# An antibody Fv against a poppy dynein light chain

The target, dynein light chain from Papaver nudicaule: MNISATGTTATKATKIRRMPSLEEAMKLATLADDLNVTVRSASMHVAMQQKAFLIARNLLAVDKSNKIVKPTPTQIALAIKKEFDASYGPAWHCIVGKSFGSFVTHSPGGFLYFSIDNLSLLLFKTEVQPVIQ

The starting antibody, heavy and light variable domains: VH: EVQLVQSGAEVKKPGESLKISCQAFGYSSGFNVIEWIRQMPGQGLEWIGLIVIFYSLSNYNENFKGQATLSADKSSSTAYLQWSSLKASDTAMYFCARVTRRLIRGKIQSYWGQGTMVTVSS VL: DVVMTQTPLSLPVTPGEPASISCTSGQSLVDSNGNTWLHWYLQKPGQSPKLLIYKVSNRQSGVPDRFSGSGSGTDFTLKISRVEAEDVGVYFCSQLSLLPQTFGQGTKLEIK

The two are predicted to dock like this:
Amino acid sequence: MNISATGTTATKATKIRRMPSLEEAMKLATLADDLNVTVRSASMHVAMQQKAFLIARNLLAVDKSNKIVKPTPTQIALAIKKEFDASYGPAWHCIVGKSFGSFVTHSPGGFLYFSIDNLSLLLFKTEVQPVIQ
Amino acid sequence: EVQLVQSGAEVKKPGESLKISCQAFGYSSGFNVIEWIRQMPGQGLEWIGLIVIFYSLSNYNENFKGQATLSADKSSSTAYLQWSSLKASDTAMYFCARVTRRLIRGKIQSYWGQGTMVTVSS
Amino acid sequence: DVVMTQTPLSLPVTPGEPASISCTSGQSLVDSNGNTWLHWYLQKPGQSPKLLIYKVSNRQSGVPDRFSGSGSGTDFTLKISRVEAEDVGVYFCSQLSLLPQTFGQGTKLEIK
């Protein structure tokens, strides 16, 4: 069983976890299906999940449009991490690969584990300060 | 390529409850929504409802609200249909299905389990 | 709920002859994006339903070209240009444009 840290954050900080309406959930599931995405685990607002799915699909579509060269898992991870830092503030982390084990601690609302095609993606936020020097 | 495999046939008495399973194999896309449909002997198809698996959020046919409960276990890629207080009129073949409501890579995915026959007799 | 009405409910056909099945919805199945999520299924004895036609007129992969679908709005038709013995079964129309999903009563196609 892969247990996220979501329950831990709920006991430490007073943050109201907002469950989506059925309409929001169906829209997310429909988009996931359209993009060949499977959500494995999430503690993240629906709009942010949609953004992650679209970024991932767009990066993979570059392979399909004109080029044989595919982005590497590291290039995908960097692109998603940078976009999430810009859109939602640091510090986001992203791991991309065909198969990996993981266990992470994350900020409330900052966790998404999903697959697209045969790739798995782990995207999560922590509360870190930059290393000075 | 996706295969939905359902639990075996059941014989029940009126008033008993039911829990049947639907496990997905060969999964290459979207185990995000599972639907349930039943078919009474010699009759047509009735949509029971669907579950958005990650959120455990369900939408039910109004006719079955309060009787049917949908749930899922993501770790085993298994969806469940529970039915409370069975009546003889609940005798039916119960199917799980994944029918996409949009094209995925230009195709509609339509996968159905083999069905679970449930017989309710007094 | 959207009522889906099929006619006929029983359709005996001589092999090699055409067959036609009508499906009428109680309200328009055209969604806000202009899509019509009307599907046709064939259920052979002892089997689960198999998708034949999706979105009114599109054949699913592996379905012979003798099957065709047409229609718009509330009125839809499935046609089989030359019925074969393997076509025996119950045909259902289904709409997914509105929740709950609803089905026609079924049309039992039989060989005379």

The target site has a helical face running from Leu22 to the acidic Asp33 and Asp34, flanked by a loop at Met19 to Ser21 and a strand at Val37 to Ala42. The starting antibody meets it with its heavy-chain loops: CDR-H1 near the strand, CDR-H2 around Leu22 and reaching the strand, and CDR-H3 at the aspartates.

All structures and binding outcomes here are predicted from models of the complex, not measured. Numbering is sequential along each chain, and "heavy" always marks an antibody residue. Each variant is made from, and compared with, the parent sequence, meaning the best design so far.

## CDR-H2 beside target Leu22

Q: With valine in place of heavy Leu57, does the variant bind less or more avidly than the parent sequence?

A: About equally avidly, by prediction. Leucine rests against target Pro20 and Leu22, while valine meets Leu22 and Ala25, so a smaller hydrophobic side chain seems to serve. Heavy Asn32 also loses its hydrogen bonds to the target strand. The parent stays.

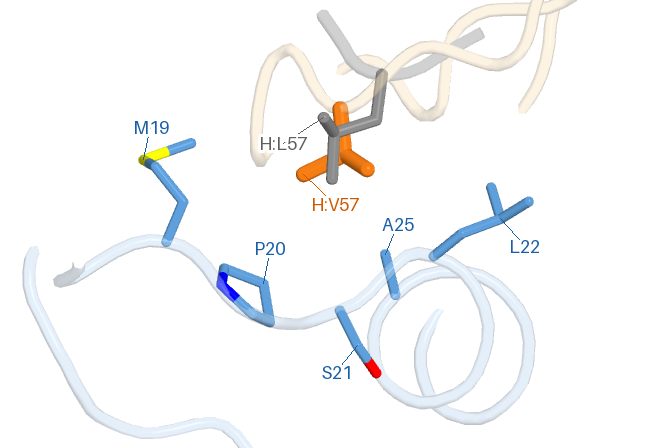
Valine in place of heavy Leu57 near target Pro20, Leu22 and Ala25, with the old side chain gray, the new one orange and target residues blue. Here and below, any dashes link polar atoms that lie close in one sampled model; only those that persist from model to model count as bonds in the text.

Q: What does isoleucine in place of heavy Leu57 do to binding?

A: Nothing notable; predicted binding holds steady. Isoleucine keeps target Pro20 and Leu22 and adds Met19. Heavy Tyr55 reaches target Val46, while heavy Gly30 loses a backbone hydrogen bond to target Thr38. This patch appears to accept several aliphatic shapes, and leucine stays.

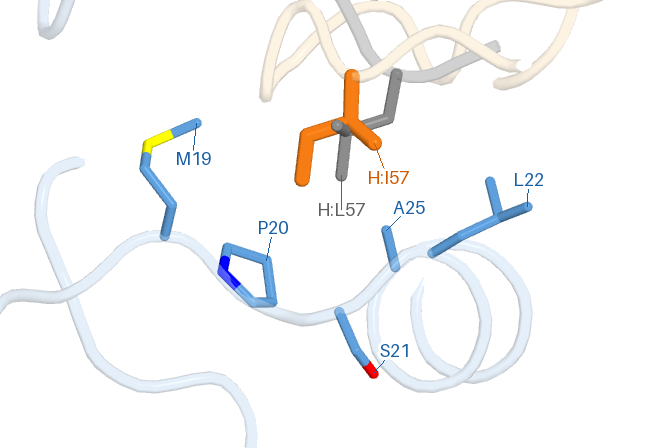
Isoleucine in place of heavy Leu57, with target Met19, Pro20 and Leu22.

## CDR-H3 beside target Asp34

Q: How does a variant with proline in place of heavy Leu103 and leucine in place of heavy Ile104 stack up against the parent?

A: Far ahead of it in predicted binding. Proline sits against target Asp34, which Leu103 only grazed. Heavy position 104 trades contact with target Asp33 for Leu31, and both it and heavy Arg105 gain backbone hydrogen bonds to Asp34. Heavy Arg102 leaves target Thr30. Both mutations enter the parent sequence.

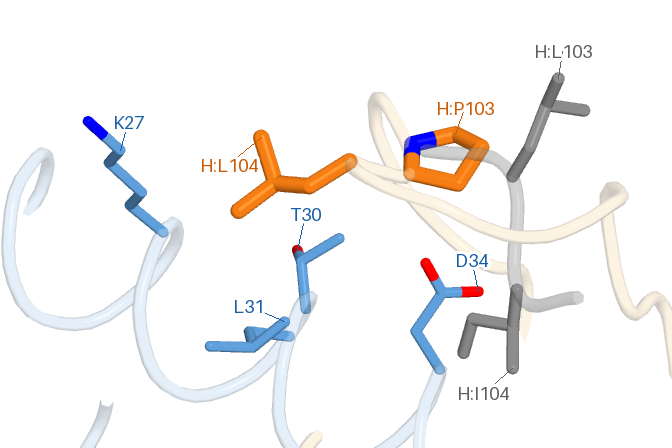
Proline and leucine in place of heavy Leu103 and Ile104, near target Thr30, Leu31 and Asp34, with the old binder laid onto the new pose.

Q: With leucine in place of heavy Pro103, does the antibody bind more or less avidly?

A: Less avidly, the model suggests. Close contact with target Asp34 fades to a graze. Because Leu104 is still present, this reversal shows that proline itself contributes, perhaps because its ring restricts the backbone to a shape that suits the aspartate. Proline stays.

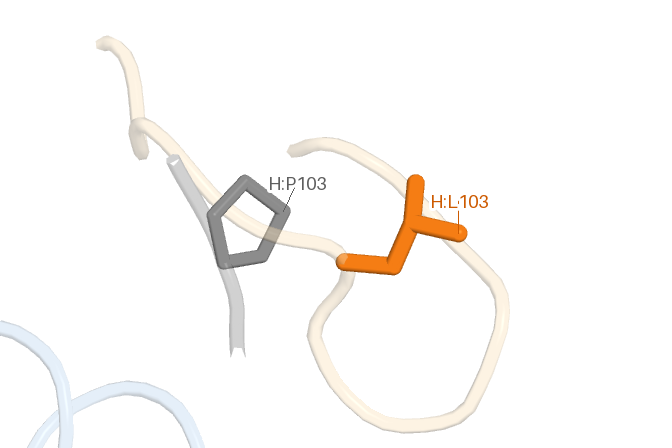
Leucine in place of heavy Pro103, with the old binder laid onto the new pose and no target residue close enough to draw.

## Around target Asp33 and the strand

Q: Do tyrosine in place of heavy Asn32 and threonine in place of heavy Ser58 undermine what the parent does well?

A: Yes, predicted binding weakens. Asparagine hydrogen-bonds to target Asp33 and the backbone of Val37 and Val39; tyrosine offers only packing against Ala29, Ala32 and Val39. Threonine brushes target Leu22, where serine had no steady contact, and heavy Val52 loses target Met26. The cost cannot be pinned on either mutation, and neither is kept.

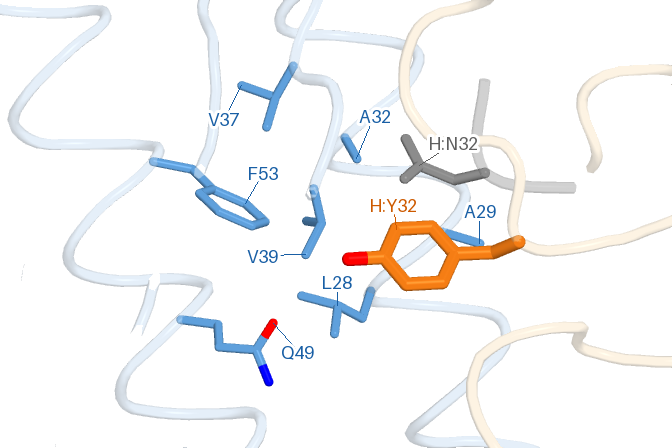
Tyrosine in place of heavy Asn32, among target Ala29, Ala32 and Val39.

Q: With isoleucine in place of heavy Asn32, does the variant retain less affinity than the parent?

A: No, its predicted affinity is about the same. Isoleucine makes no steady contact, but the pose shifts and heavy Phe31 settles onto target Leu28, Ala29 and Val39. That may offset the lost hydrogen bonds and some lost CDR-H2 packing. Asparagine's bonds thus look replaceable, though the parent is unchanged.

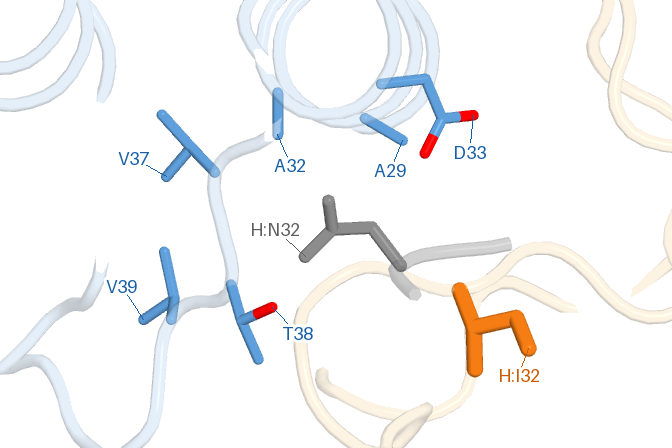
Isoleucine in place of heavy Asn32, with target Asp33, Val37 and Val39.

Q: With alanine in place of heavy Ser28 and serine in place of heavy Arg98, is binding less or more avid than the parent's?

A: Less avid, by prediction. Heavy position 28 stays marginal, skimming target Thr38 instead of Asn36 and Asp117. Serine cannot reproduce arginine's salt bridge to target Asp33, a plausible cause, although the mutations are not tested apart. Both are dropped.

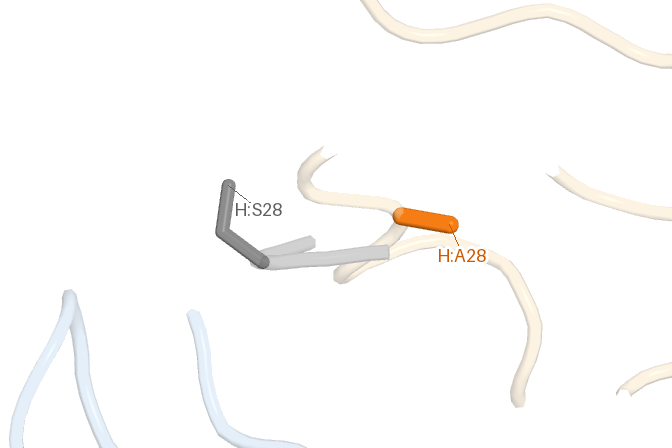
Alanine in place of heavy Ser28, with the old binder laid onto the new pose and no target residue close enough to draw.

Q: What do methionine in place of heavy Phe54 and alanine in place of heavy Pro103 do to binding?

A: They weaken predicted binding. Methionine meets target Val39 as phenylalanine does, but alanine hardly reaches target Asp34. This echoes the earlier removal of proline, although methionine may share the cost. The parent stands.

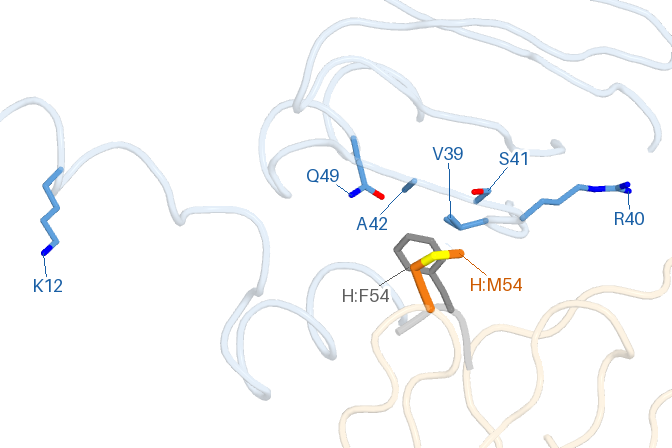
Methionine in place of heavy Phe54, beside target Val39 to Ala42.

Q: How does threonine in place of heavy Ser28 stack up against the parent?

A: Roughly level in predicted binding. A marginal contact becomes a backbone hydrogen bond to target Thr38. As the pose shifts, heavy Ser29 engages target Ala32 and Asp33 and heavy Phe31 meets target Leu28, while heavy Asn32 loses hydrogen bonds. Gains and losses seem to cancel, and serine stays.

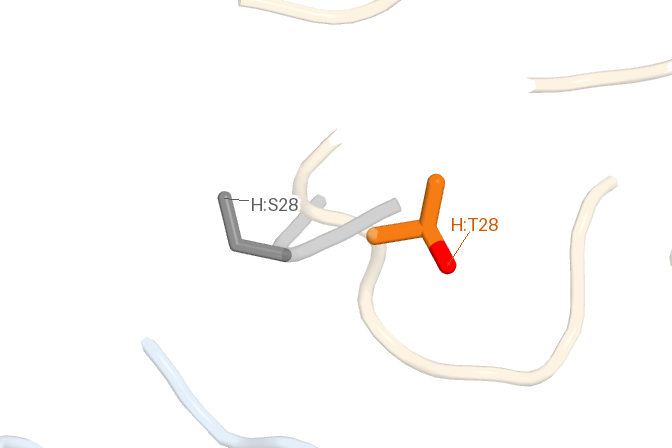
Threonine in place of heavy Ser28, with the old binder laid onto the new pose and no target residue close enough to draw.

Q: With isoleucine in place of heavy Thr100, does the antibody bind more or less avidly?

A: Far more avidly, the model suggests. Threonine has no steady contact, whereas isoleucine lies against target Asp33; even a charged residue has carbon atoms to pack against. The pose shifts, so heavy Tyr27 contacts and hydrogen-bonds to Asp33 and heavy Ser29 meets target Ala32, while heavy Asn32 gives up hydrogen bonds. The gain may owe much to this reseating. Ile100 joins the parent sequence.

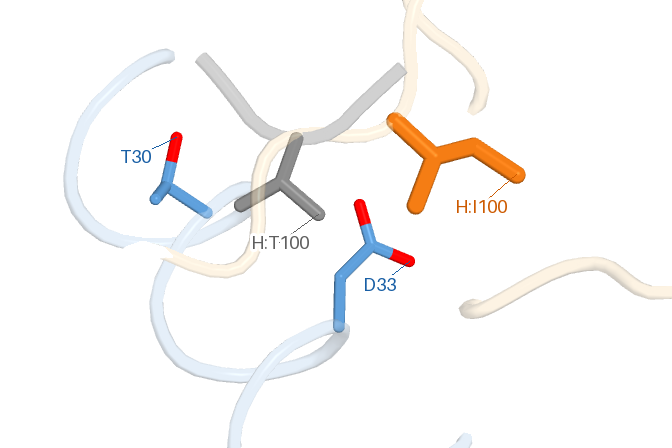
Isoleucine in place of heavy Thr100, near target Thr30 and Asp33.

Q: Does threonine in place of heavy Ser29 undermine what the parent does well?

A: No, it keeps pace in predicted binding. Threonine preserves the contact with target Ala32 and the backbone-to-backbone hydrogen bond with Val39, and adds Asp33 and Val37. The extra methyl group apparently fits without helping, so serine stays.

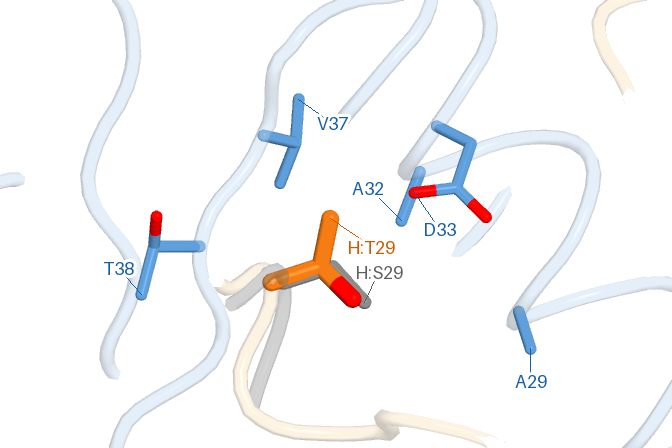
Threonine in place of heavy Ser29, with target Ala32, Asp33 and Val37.

## Across the heavy-chain loops

Q: With aspartate in place of heavy Leu57, does the variant retain less affinity than the parent?

A: Yes, far less predicted affinity. Packing against target Leu22 gives way to a hydrogen bond with its backbone. That probably fails to repay the cost of stripping water from a charge on a greasy patch, where valine and isoleucine were tolerated earlier. Leucine stays.

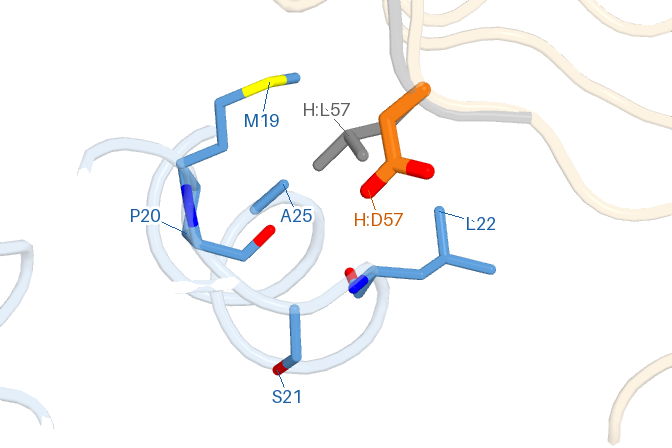
Aspartate in place of heavy Leu57, beside target Pro20, Leu22 and Ala25.

Q: With phenylalanine in place of both heavy Ser29 and heavy Ile100, is binding less or more avid than the parent's?

A: Far less avid, by prediction. Heavy Phe100 spreads across target Met26, Ala29, Thr30 and Asp33, and heavy Arg102 swaps a hydrogen bond to Asp33's backbone for a salt bridge. But heavy Phe29 only skims target Thr38, and the backbone bonds from heavy positions 28 and 29 to the strand vanish. Bulk may be prying CDR-H1 away, though either ring could be responsible. Neither is kept.

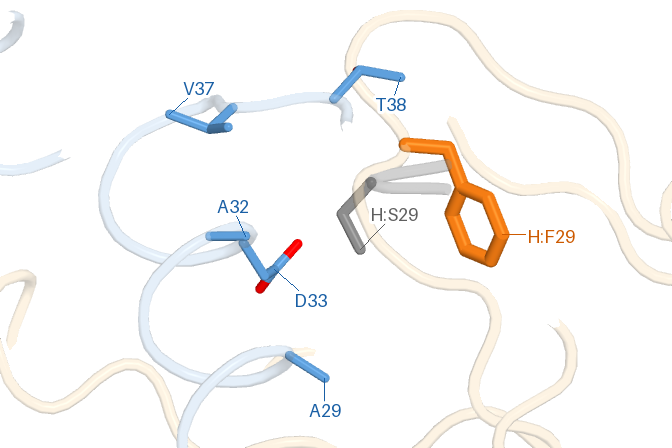
Phenylalanine in place of heavy Ser29, near target Ala32, Val37 and Thr38.

Q: What does serine in place of heavy Arg105 do to binding?

A: It weakens predicted binding. Arginine hydrogen-bonds to the backbone of target Asp34, which serine scarcely reaches, and heavy Tyr27 loses its packing on target Asp33. Arginine's length, and perhaps its charge, seem to suit this acidic spot, and it stays.

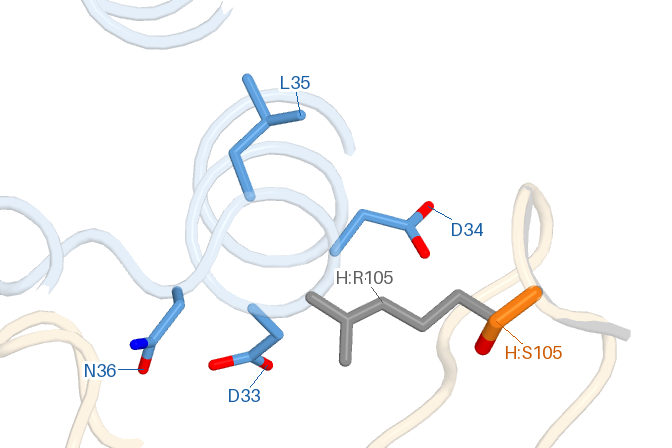
Serine in place of heavy Arg105, near target Asp33 to Asn36.

Q: How does a variant with valine in place of heavy Leu50 and isoleucine in place of heavy Val52 stack up against the parent?

A: Behind it in predicted binding. Heavy position 50 moves from target Met26 to Leu22, and isoleucine presses on Leu22, Ala25 and Met26, which Val52 only brushed. However, heavy Tyr27 lets go of target Asp33 and heavy Arg102 stops packing there. Tighter local contact may come at the expense of the wider fit. The parent stands.

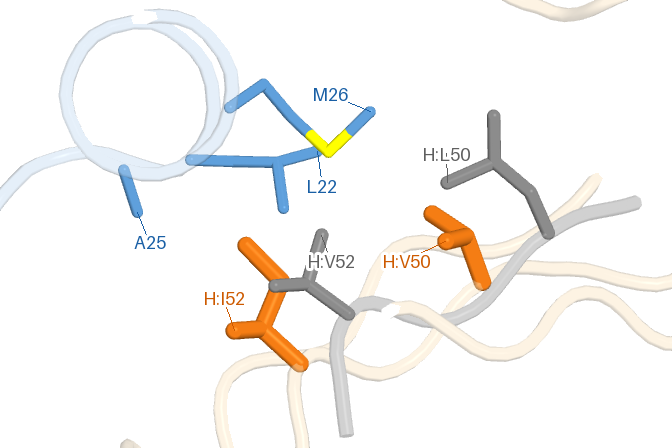
Valine and isoleucine in place of heavy Leu50 and Val52, with target Leu22, Ala25 and Met26.

Q: With phenylalanine in place of both heavy Tyr27 and heavy Asn59, does the antibody bind more or less avidly?

A: Far less avidly, the model suggests. Heavy position 59 still meets target Leu22. Heavy Phe27, lacking tyrosine's hydroxyl, loses both the hydrogen bond and the packing with target Asp33, and heavy Ser29 detaches from target Ala32 and Val39. The hydroxyl may anchor CDR-H1, but its effect is not isolated. Both mutations are dropped.

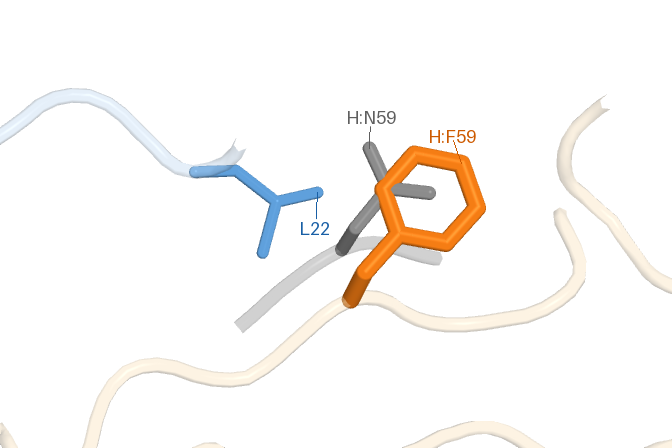
Phenylalanine in place of heavy Asn59, beside target Leu22.

Q: Do lysine in place of heavy Arg98 and glutamate in place of heavy Leu104 undermine what the parent does well?

A: No, predicted binding keeps pace. Glutamate retains leucine's packing and backbone hydrogen bond with target Asp34, so the side chain may matter little there. Lysine loses the salt bridge to target Asp33, and heavy Tyr27 loses its packing there. The contacts do not explain why this costs nothing, but it cautions against blaming the salt bridge alone for the earlier Ser98 result. The parent stays.

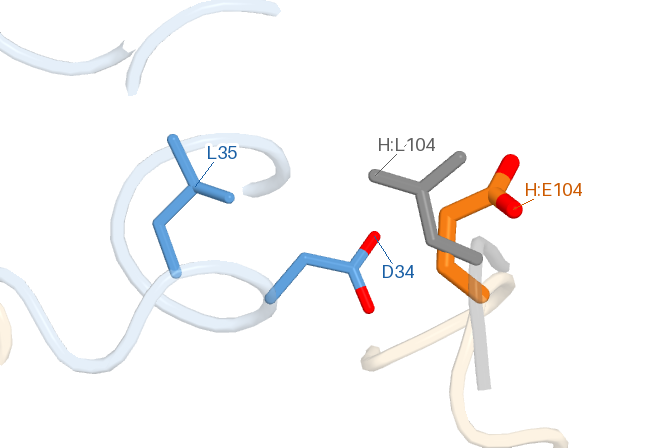
Glutamate in place of heavy Leu104, near target Asp34 and Leu35.

## The whole interface

The best design carries isoleucine in place of heavy Thr100, proline in place of heavy Leu103 and leucine in place of heavy Ile104, with the light chain unchanged. It is predicted to bind far better than the start, and its interface is modelled with confidence.

Its sequence: VH: EVQLVQSGAEVKKPGESLKISCQAFGYSSGFNVIEWIRQMPGQGLEWIGLIVIFYSLSNYNENFKGQATLSADKSSSTAYLQWSSLKASDTAMYFCARVIRRPLRGKIQSYWGQGTMVTVSS VL: DVVMTQTPLSLPVTPGEPASISCTSGQSLVDSNGNTWLHWYLQKPGQSPKLLIYKVSNRQSGVPDRFSGSGSGTDFTLKISRVEAEDVGVYFCSQLSLLPQTFGQGTKLEIK

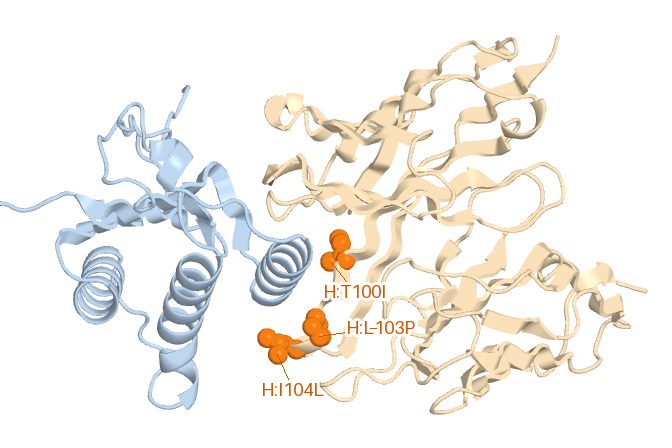
The final complex, with the target pale blue, the binder pale orange and side chains that differ from the start as orange spheres.

## What this target wants from a binder

At target Asp33 and Asp34, the predictions favor a close-fitting CDR-H3: isoleucine over threonine at heavy 100, proline over leucine at 103 and arginine over serine at 105. Heavy 104 bonds through its backbone and appears more permissive. Arginine or lysine seems acceptable at heavy 98.

In CDR-H1, they favor tyrosine at heavy 27 to hydrogen-bond with target Asp33, and small serine or threonine at 28 and 29, whose backbone meets the strand. Heavy Phe31 covers the neighbouring hydrophobic surface.

In CDR-H2, they favor an aliphatic side chain at heavy 57 against target Leu22. The best design also keeps heavy Leu50 on target Met26, heavy Phe54 on the strand and heavy Tyr55 by the Met19 loop.

The predictions argue against aspartate at heavy 57 and against giving up heavy Pro103 or Arg105. More tentatively, since these mutations come in pairs, they discourage phenylalanine at heavy 27, 29, 59 or 100, and added packing that loosens the hold on target Asp33 or the strand.